The target is bacterial peptide deformylase, the enzyme that removes the formyl group from the N-terminal methionine of newly made proteins. The site combines a stretch of loop with neighbouring strands and the edge of a helix, and a 92-residue minibinder meets it mainly through a four-stranded sheet.

Target sequence: MSQSILTVPHDTLRKKSLPIDRLTPDIQAKVQDLLDSMIAAHDPEGVGLSFPQIGVNLRGFVTYLEKRMKVYLNPIILDMSEEKTLGGIPDRPTLEGCLSIPWLYGPVWRSKKIKIEAIDEHGTHFTKTLTSFPARLFLHEFDHLEGILFTDYTLRDQLPLYLLDRENDKFVQIADPSAVIKW

Starting binder sequence: MSRMELLEAIAKEVLEAAKEIFPEAKVEALKGKSSYGTYIRLRAGDFVIELFYVDEEGVGKLRLSLFAKNPEDPKIVELERRSRAIVARYRQ

All structures and outcomes here come from computed predictions of the interface, with no binding measured.

The target loop runs from K16 to L23, the strands present I76, L78, E117, I119 and H125, and the helix supplies F142 and E146. Each design makes one edit to the parent sequence, meaning the best binder so far, and is judged against it.

## Design 1: L64Y

Binder L64, on the fourth strand, only grazes target D21. With tyrosine in its place, the modelled interface is essentially unchanged, and the parent sequence stays.

The tyrosine is just as marginal a neighbour of D21, so its ring seems to offer the target nothing new. Elsewhere, binder L30 picks up target L78, to no evident benefit.

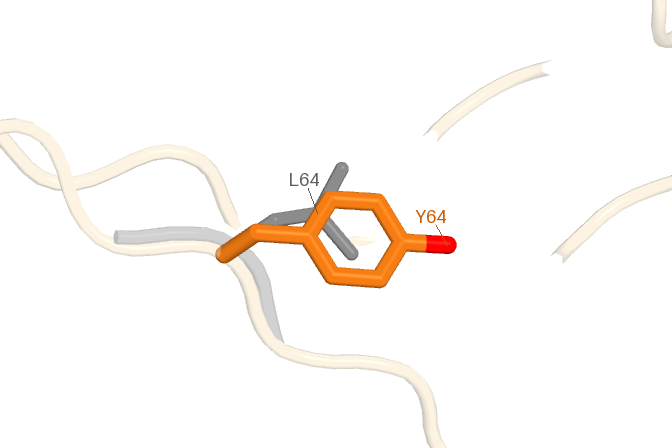
The L64Y edit, with the old side chain in gray and the new in orange; target residues, blue in other close-ups, are too distant to be drawn. The close-ups each come from a single predicted structure, whose polar contacts are dashed; the text counts only contacts that most of the models share.

## Design 2: E50T

This edit puts a short, neutral threonine on the binder's third strand, where E50 brushes target N74. The design performs on a par with the parent sequence in silico, and glutamate is retained.

T50 has no consistent partner, binder S65 loses its hydrogen bond to the backbone of target I20, and binder F67 loses touch with N74. Those contacts appear dispensable in this setting.

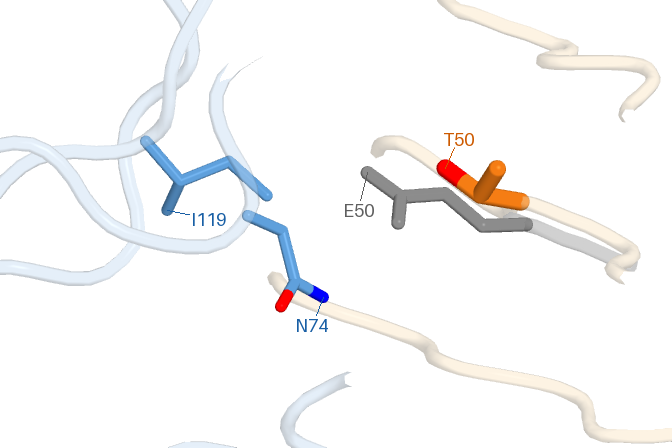
E50T, shown with target N74 and I119.

## Design 3: S34M

S34, on the binder's first strand, makes no lasting contact with the target. When it becomes methionine, the modelled interface improves, and S34M enters the parent sequence.

M34 lies against target I76 and F142, while binder L30 gains contact with target I76 and L78. A long, flexible, nonpolar side chain probably reaches a hydrophobic patch that serine is too short and polar to cover. The gain comes despite the loss of binder S65's hydrogen bond to target I20.

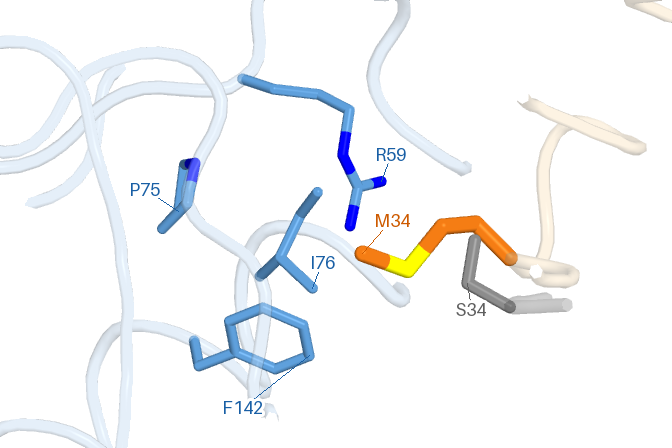
S34M among target R59, P75, I76 and F142.

## Design 4: S35W

Next door in a binder loop, S35 touches target K16 and hydrogen-bonds to target E146. The tryptophan variant underperforms in silico and is set aside.

W35 spreads across target K16, S17 and L18 and bonds to the S17 backbone, but the link to E146 is gone, as is a hydrogen bond between binder E50 and target N74. The added surface apparently cannot make up for a small, well-placed hydroxyl.

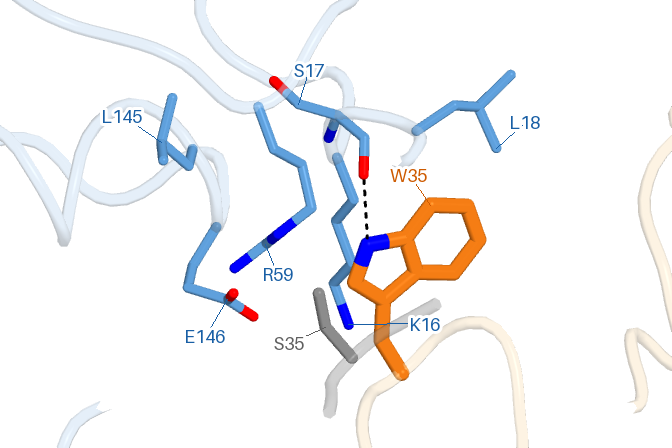
S35W beside target K16, S17, L18 and E146.

## Design 5: M34R

Arginine replaces binder M34, which rests on target I76 and F142. The modelled interface deteriorates, so methionine stays.

R34 still reaches I76 but loses F142. Arginine has the length, but its charged tip is probably a poor match for this nonpolar patch. Binder E50 and R63 also lose hydrogen bonds to the target, although the backbone of binder A44 gains one to target H125.

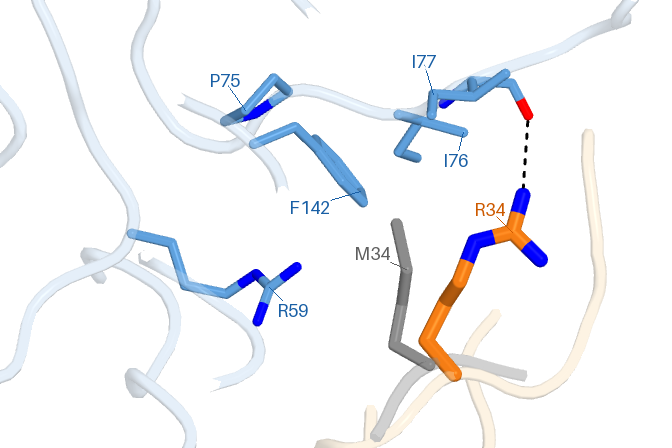
M34R, with target R59, I76 and F142 nearby.

## Design 6: S35P

Here proline takes the place of binder S35, the loop residue that contacts target K16 and bonds to target E146. This design underperforms the parent sequence in silico and is not kept.

P35 touches E146 but cannot donate a hydrogen bond to it. Tryptophan gives up the same bond, which suggests that it matters. Proline may also reshape the loop, since binder Y36 leaves target P19 and binder L30 leaves target I76 and L78.

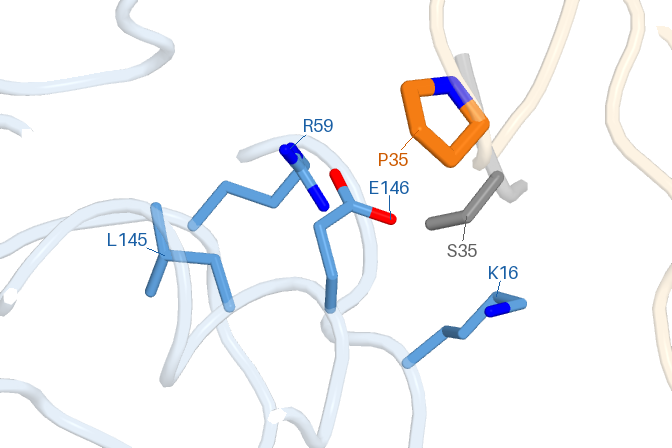
S35P, shown with target K16, R59, L145 and E146.

## Design 7: R43H

From the binder's second strand, R43 lies along target E117 and H125, forming a salt bridge with the first and a hydrogen bond with the second. With histidine here, the modelled interface deteriorates sharply, and arginine is retained.

H43 keeps only the packing against H125. Shorter and mostly uncharged, histidine is ill suited to pairing with E117, and the missing salt bridge is the likeliest cause. The effect also spreads across the site, with binder M34 losing target F142.

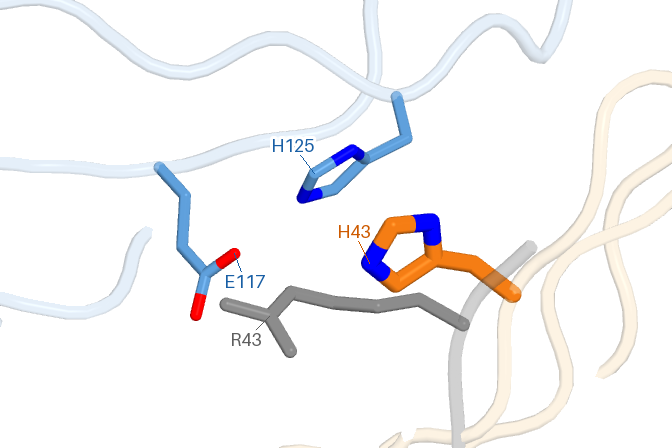
R43H opposite target E117 and H125.

## Design 8: L66F

Binder L66, on the fourth strand, makes a backbone-to-backbone hydrogen bond with target D21. The phenylalanine variant outperforms the parent sequence in silico, so L66F is carried forward alongside S34M.

F66 makes the same backbone bond and adds no target contact, while binder E50 and R63 each lose a hydrogen bond. The contacts do not explain the gain. The ring might steady the strand by packing within the binder, but that is conjecture.

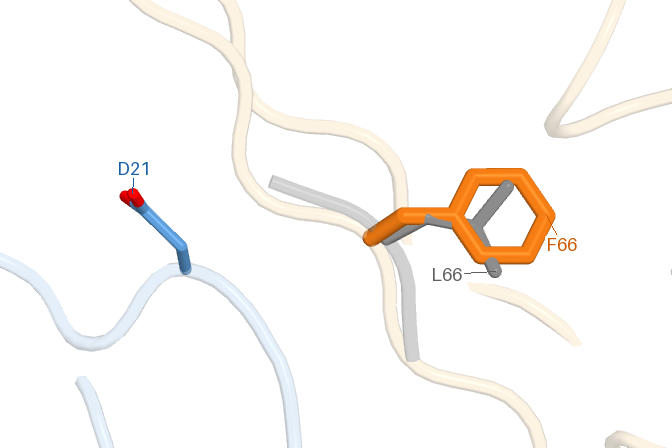
L66F next to target D21.

## Design 9: E80Y

On the binder's second helix, E80 forms a salt bridge with target R22. Changing it to tyrosine leaves the modelled interface about level, and the edit is not adopted.

Y80 packs against R22 instead, and binder R84 no longer holds its positive charge close to that arginine. Binder S65 also gains a hydrogen bond to target N74. These changes may roughly repay the lost salt bridge.

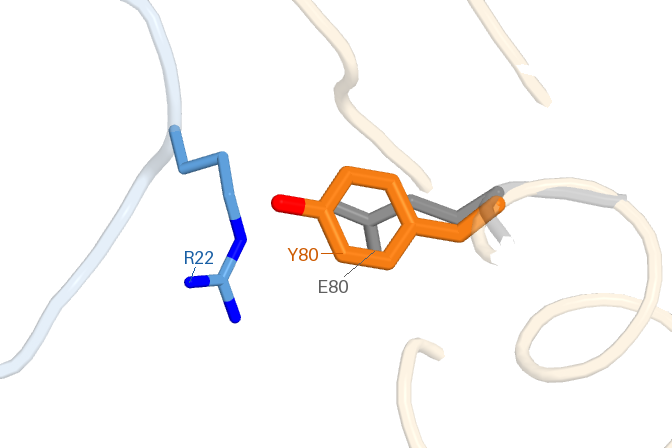
E80Y alongside target R22.

## Design 10: M34V

Binder M34, spanning target I76 and F142, is shortened to a branched valine. The result underperforms in silico, and the parent sequence keeps methionine.

V34 only skims I76 and misses F142, and binder L30 loses I76 too. Taken with serine and arginine, this suggests that the position needs both reach and nonpolar character. Of the four residues, only methionine engages F142.

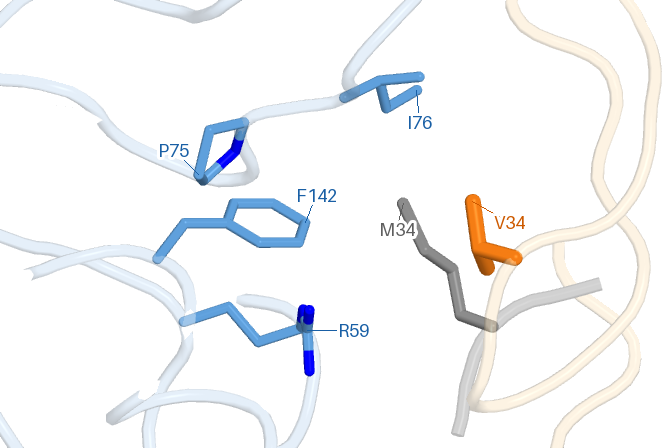
M34V, shown with target R59, P75, I76 and F142.

## Design 11: F67Q

F67, on the binder's fourth strand, nestles among target I20, D21, R22, L23 and I119. Substituting glutamine makes the modelled interface deteriorate severely, so phenylalanine stays.

Q67 hydrogen-bonds to the backbone of I20, D21 and L23 and still touches R22 and I119. Such bonds look attractive, but they largely replace bonds to water, and they probably cannot compensate for removing a large ring from between hydrophobic side chains.

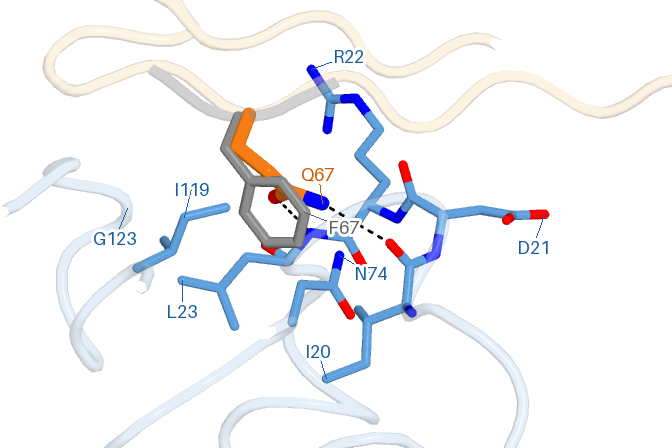
F67Q amid target I20, D21, R22, L23 and I119.

## Design 12: L64F

Phenylalanine now replaces binder L64, which has only a glancing contact with target D21. In silico the design underperforms, and leucine remains.

F64 hardly meets D21 either, and the one other change is a hydrogen bond gained between binder E50 and target N74. Nothing in these contacts accounts for the decline. Tyrosine is tolerated here in a different parent sequence, so the two rings cannot be compared directly.

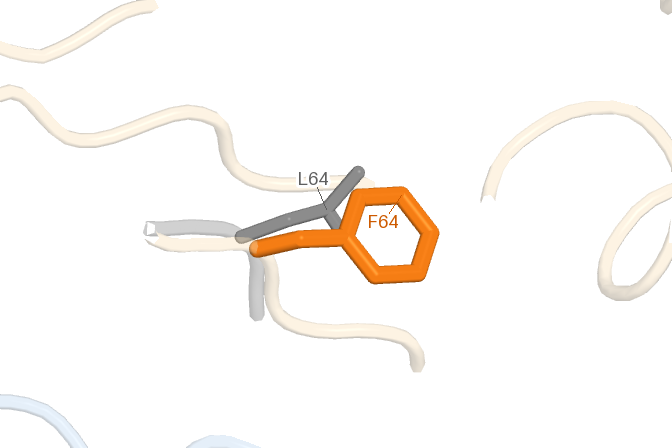
L64F, with no target residue near enough to be drawn.

## Design 13: F67T

This edit puts a small threonine at binder F67, whose ring contacts target I20 through L23 as well as I119. The modelled interface deteriorates, and the edit is dropped.

T67 retains only I119, losing its hold on the target loop. Both polar replacements point to a need for hydrophobic bulk between loop and strand. Threonine's smaller penalty may reflect its placing less polar surface there than glutamine does.

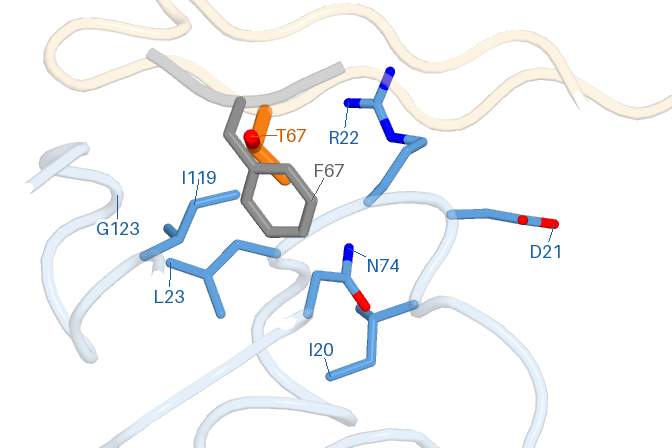
F67T, shown with target I20, D21, R22, L23 and I119.

## Design 14: Y36H

Binder loop residue Y36 leans on target P19 and R59. With histidine, the design neither outperforms nor underperforms appreciably in silico, and tyrosine is kept.

H36 instead touches target K16 and bonds to the backbone of target S17. Around it, the backbone of binder S35 gains a bond to target E146, binder M34 trades target F142 for R59, and binder L30 loses its contacts. The region seems able to settle into another arrangement of similar quality.

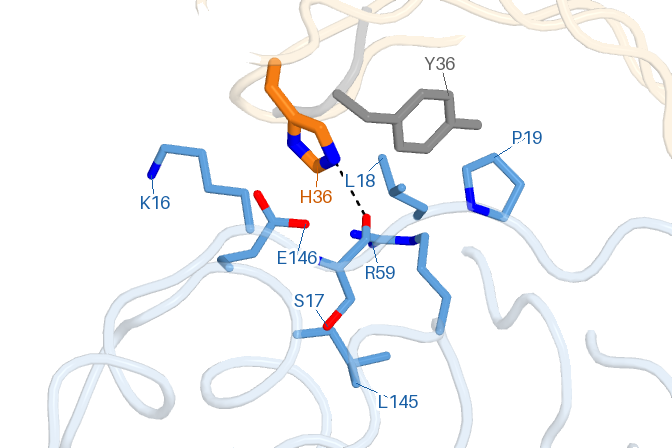
Y36H near target K16, S17, P19 and R59.

## Design 15: S65Y

S65, on the binder's fourth strand, sits against target D21 and hydrogen-bonds to the backbone of target I20. The tyrosine variant underperforms by a wide margin in silico and is discarded.

The prediction gives no reliable placement for this binder, so there are no new contacts to interpret. A plausible explanation is that the strand runs too close to the target loop to accommodate a large ring.

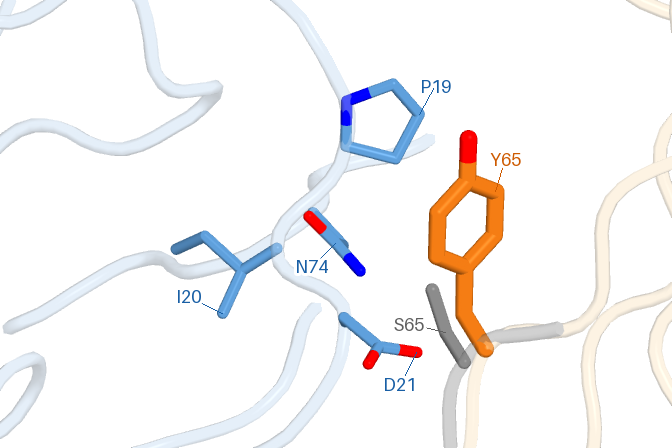
S65Y, shown with target P19, I20, D21 and N74.

## Design 16: G37I

G37, on the binder's second strand, has no side chain and no persistent target contact. Isoleucine here improves the modelled interface, and G37I joins S34M and L66F in the parent sequence.

I37 packs against target P19 and R59. Binder Y36 shifts from P19 to target K16 and S17, bonding to the S17 backbone, while binder L30 loses target I76 and binder S35 loses K16. Isoleucine probably fills space that glycine leaves empty and lets its neighbour engage more of the target loop.

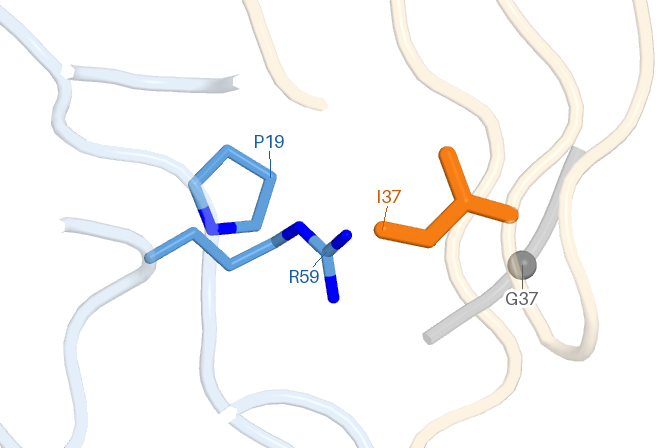
G37I beside target P19 and R59.

## Design 17: L30I

On the binder's first strand, L30 touches target L78. Swapping it for its isomer isoleucine makes no real difference to the modelled interface, so leucine stays.

I30 preserves the L78 contact, suggesting that either aliphatic shape serves. Binder M34 exchanges target I76 for R59, and binder I37 loses R59, with little net effect.

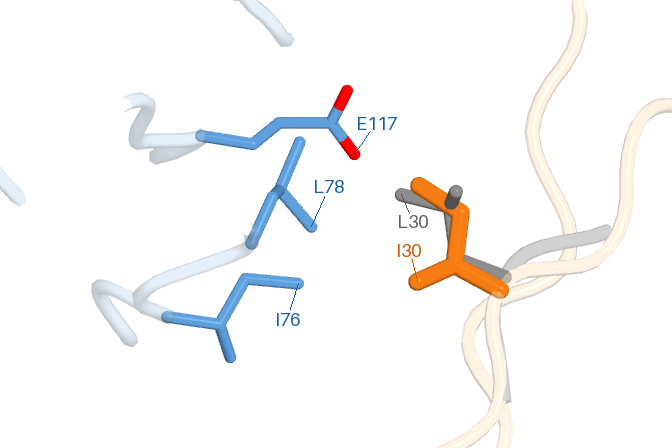
L30I, shown with target I76, L78 and E117.

## The best design and what the target favors

The best binder is design 16, which carries S34M, L66F and G37I. It far outperforms the starting sequence in silico, and its interface is predicted with confidence.

Final binder sequence: MSRMELLEAIAKEVLEAAKEIFPEAKVEALKGKMSYITYIRLRAGDFVIELFYVDEEGVGKLRLSFFAKNPEDPKIVELERRSRAIVARYRQ

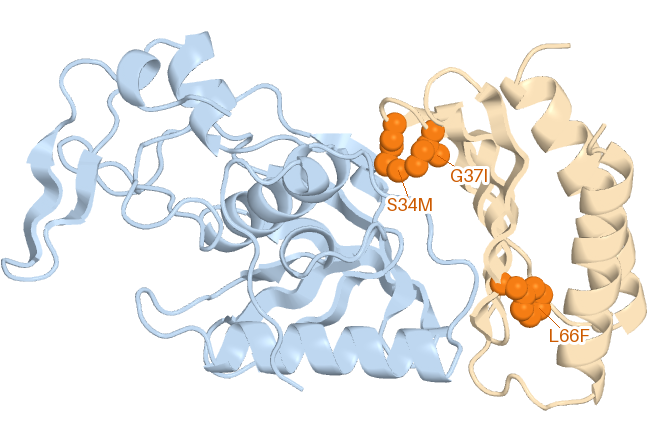
The whole final complex, with the target in pale blue, the binder in pale orange and the side chains changed by S34M, G37I and L66F as orange spheres.

The predictions favor a binder sheet that covers separate hydrophobic patches. That means a large nonpolar ring at binder position 67, between the target's I20 to L23 loop and I119; a long nonpolar side chain at 34, reaching target I76 and F142; and an aliphatic one at 37, against target P19 and R59. Phenylalanine is also preferred to leucine at binder position 66, although its contact is through the backbone.

Among the binder's polar residues, the predictions favor arginine at 43, paired with target E117, and small hydrogen-bonding serines at 35 and 65, facing target E146 and the I20 backbone respectively. Binder positions 30, 36, 50 and 80 each tolerate the one alternative tried.

The binder edits to avoid, on this computed evidence, are polar residues at 67, histidine at 43, a bulky ring at 65, short or charged side chains at 34, tryptophan or proline at 35, and phenylalanine at 64. Extra contacts or hydrogen bonds are not expected to strengthen binding when they displace a better-matched interaction.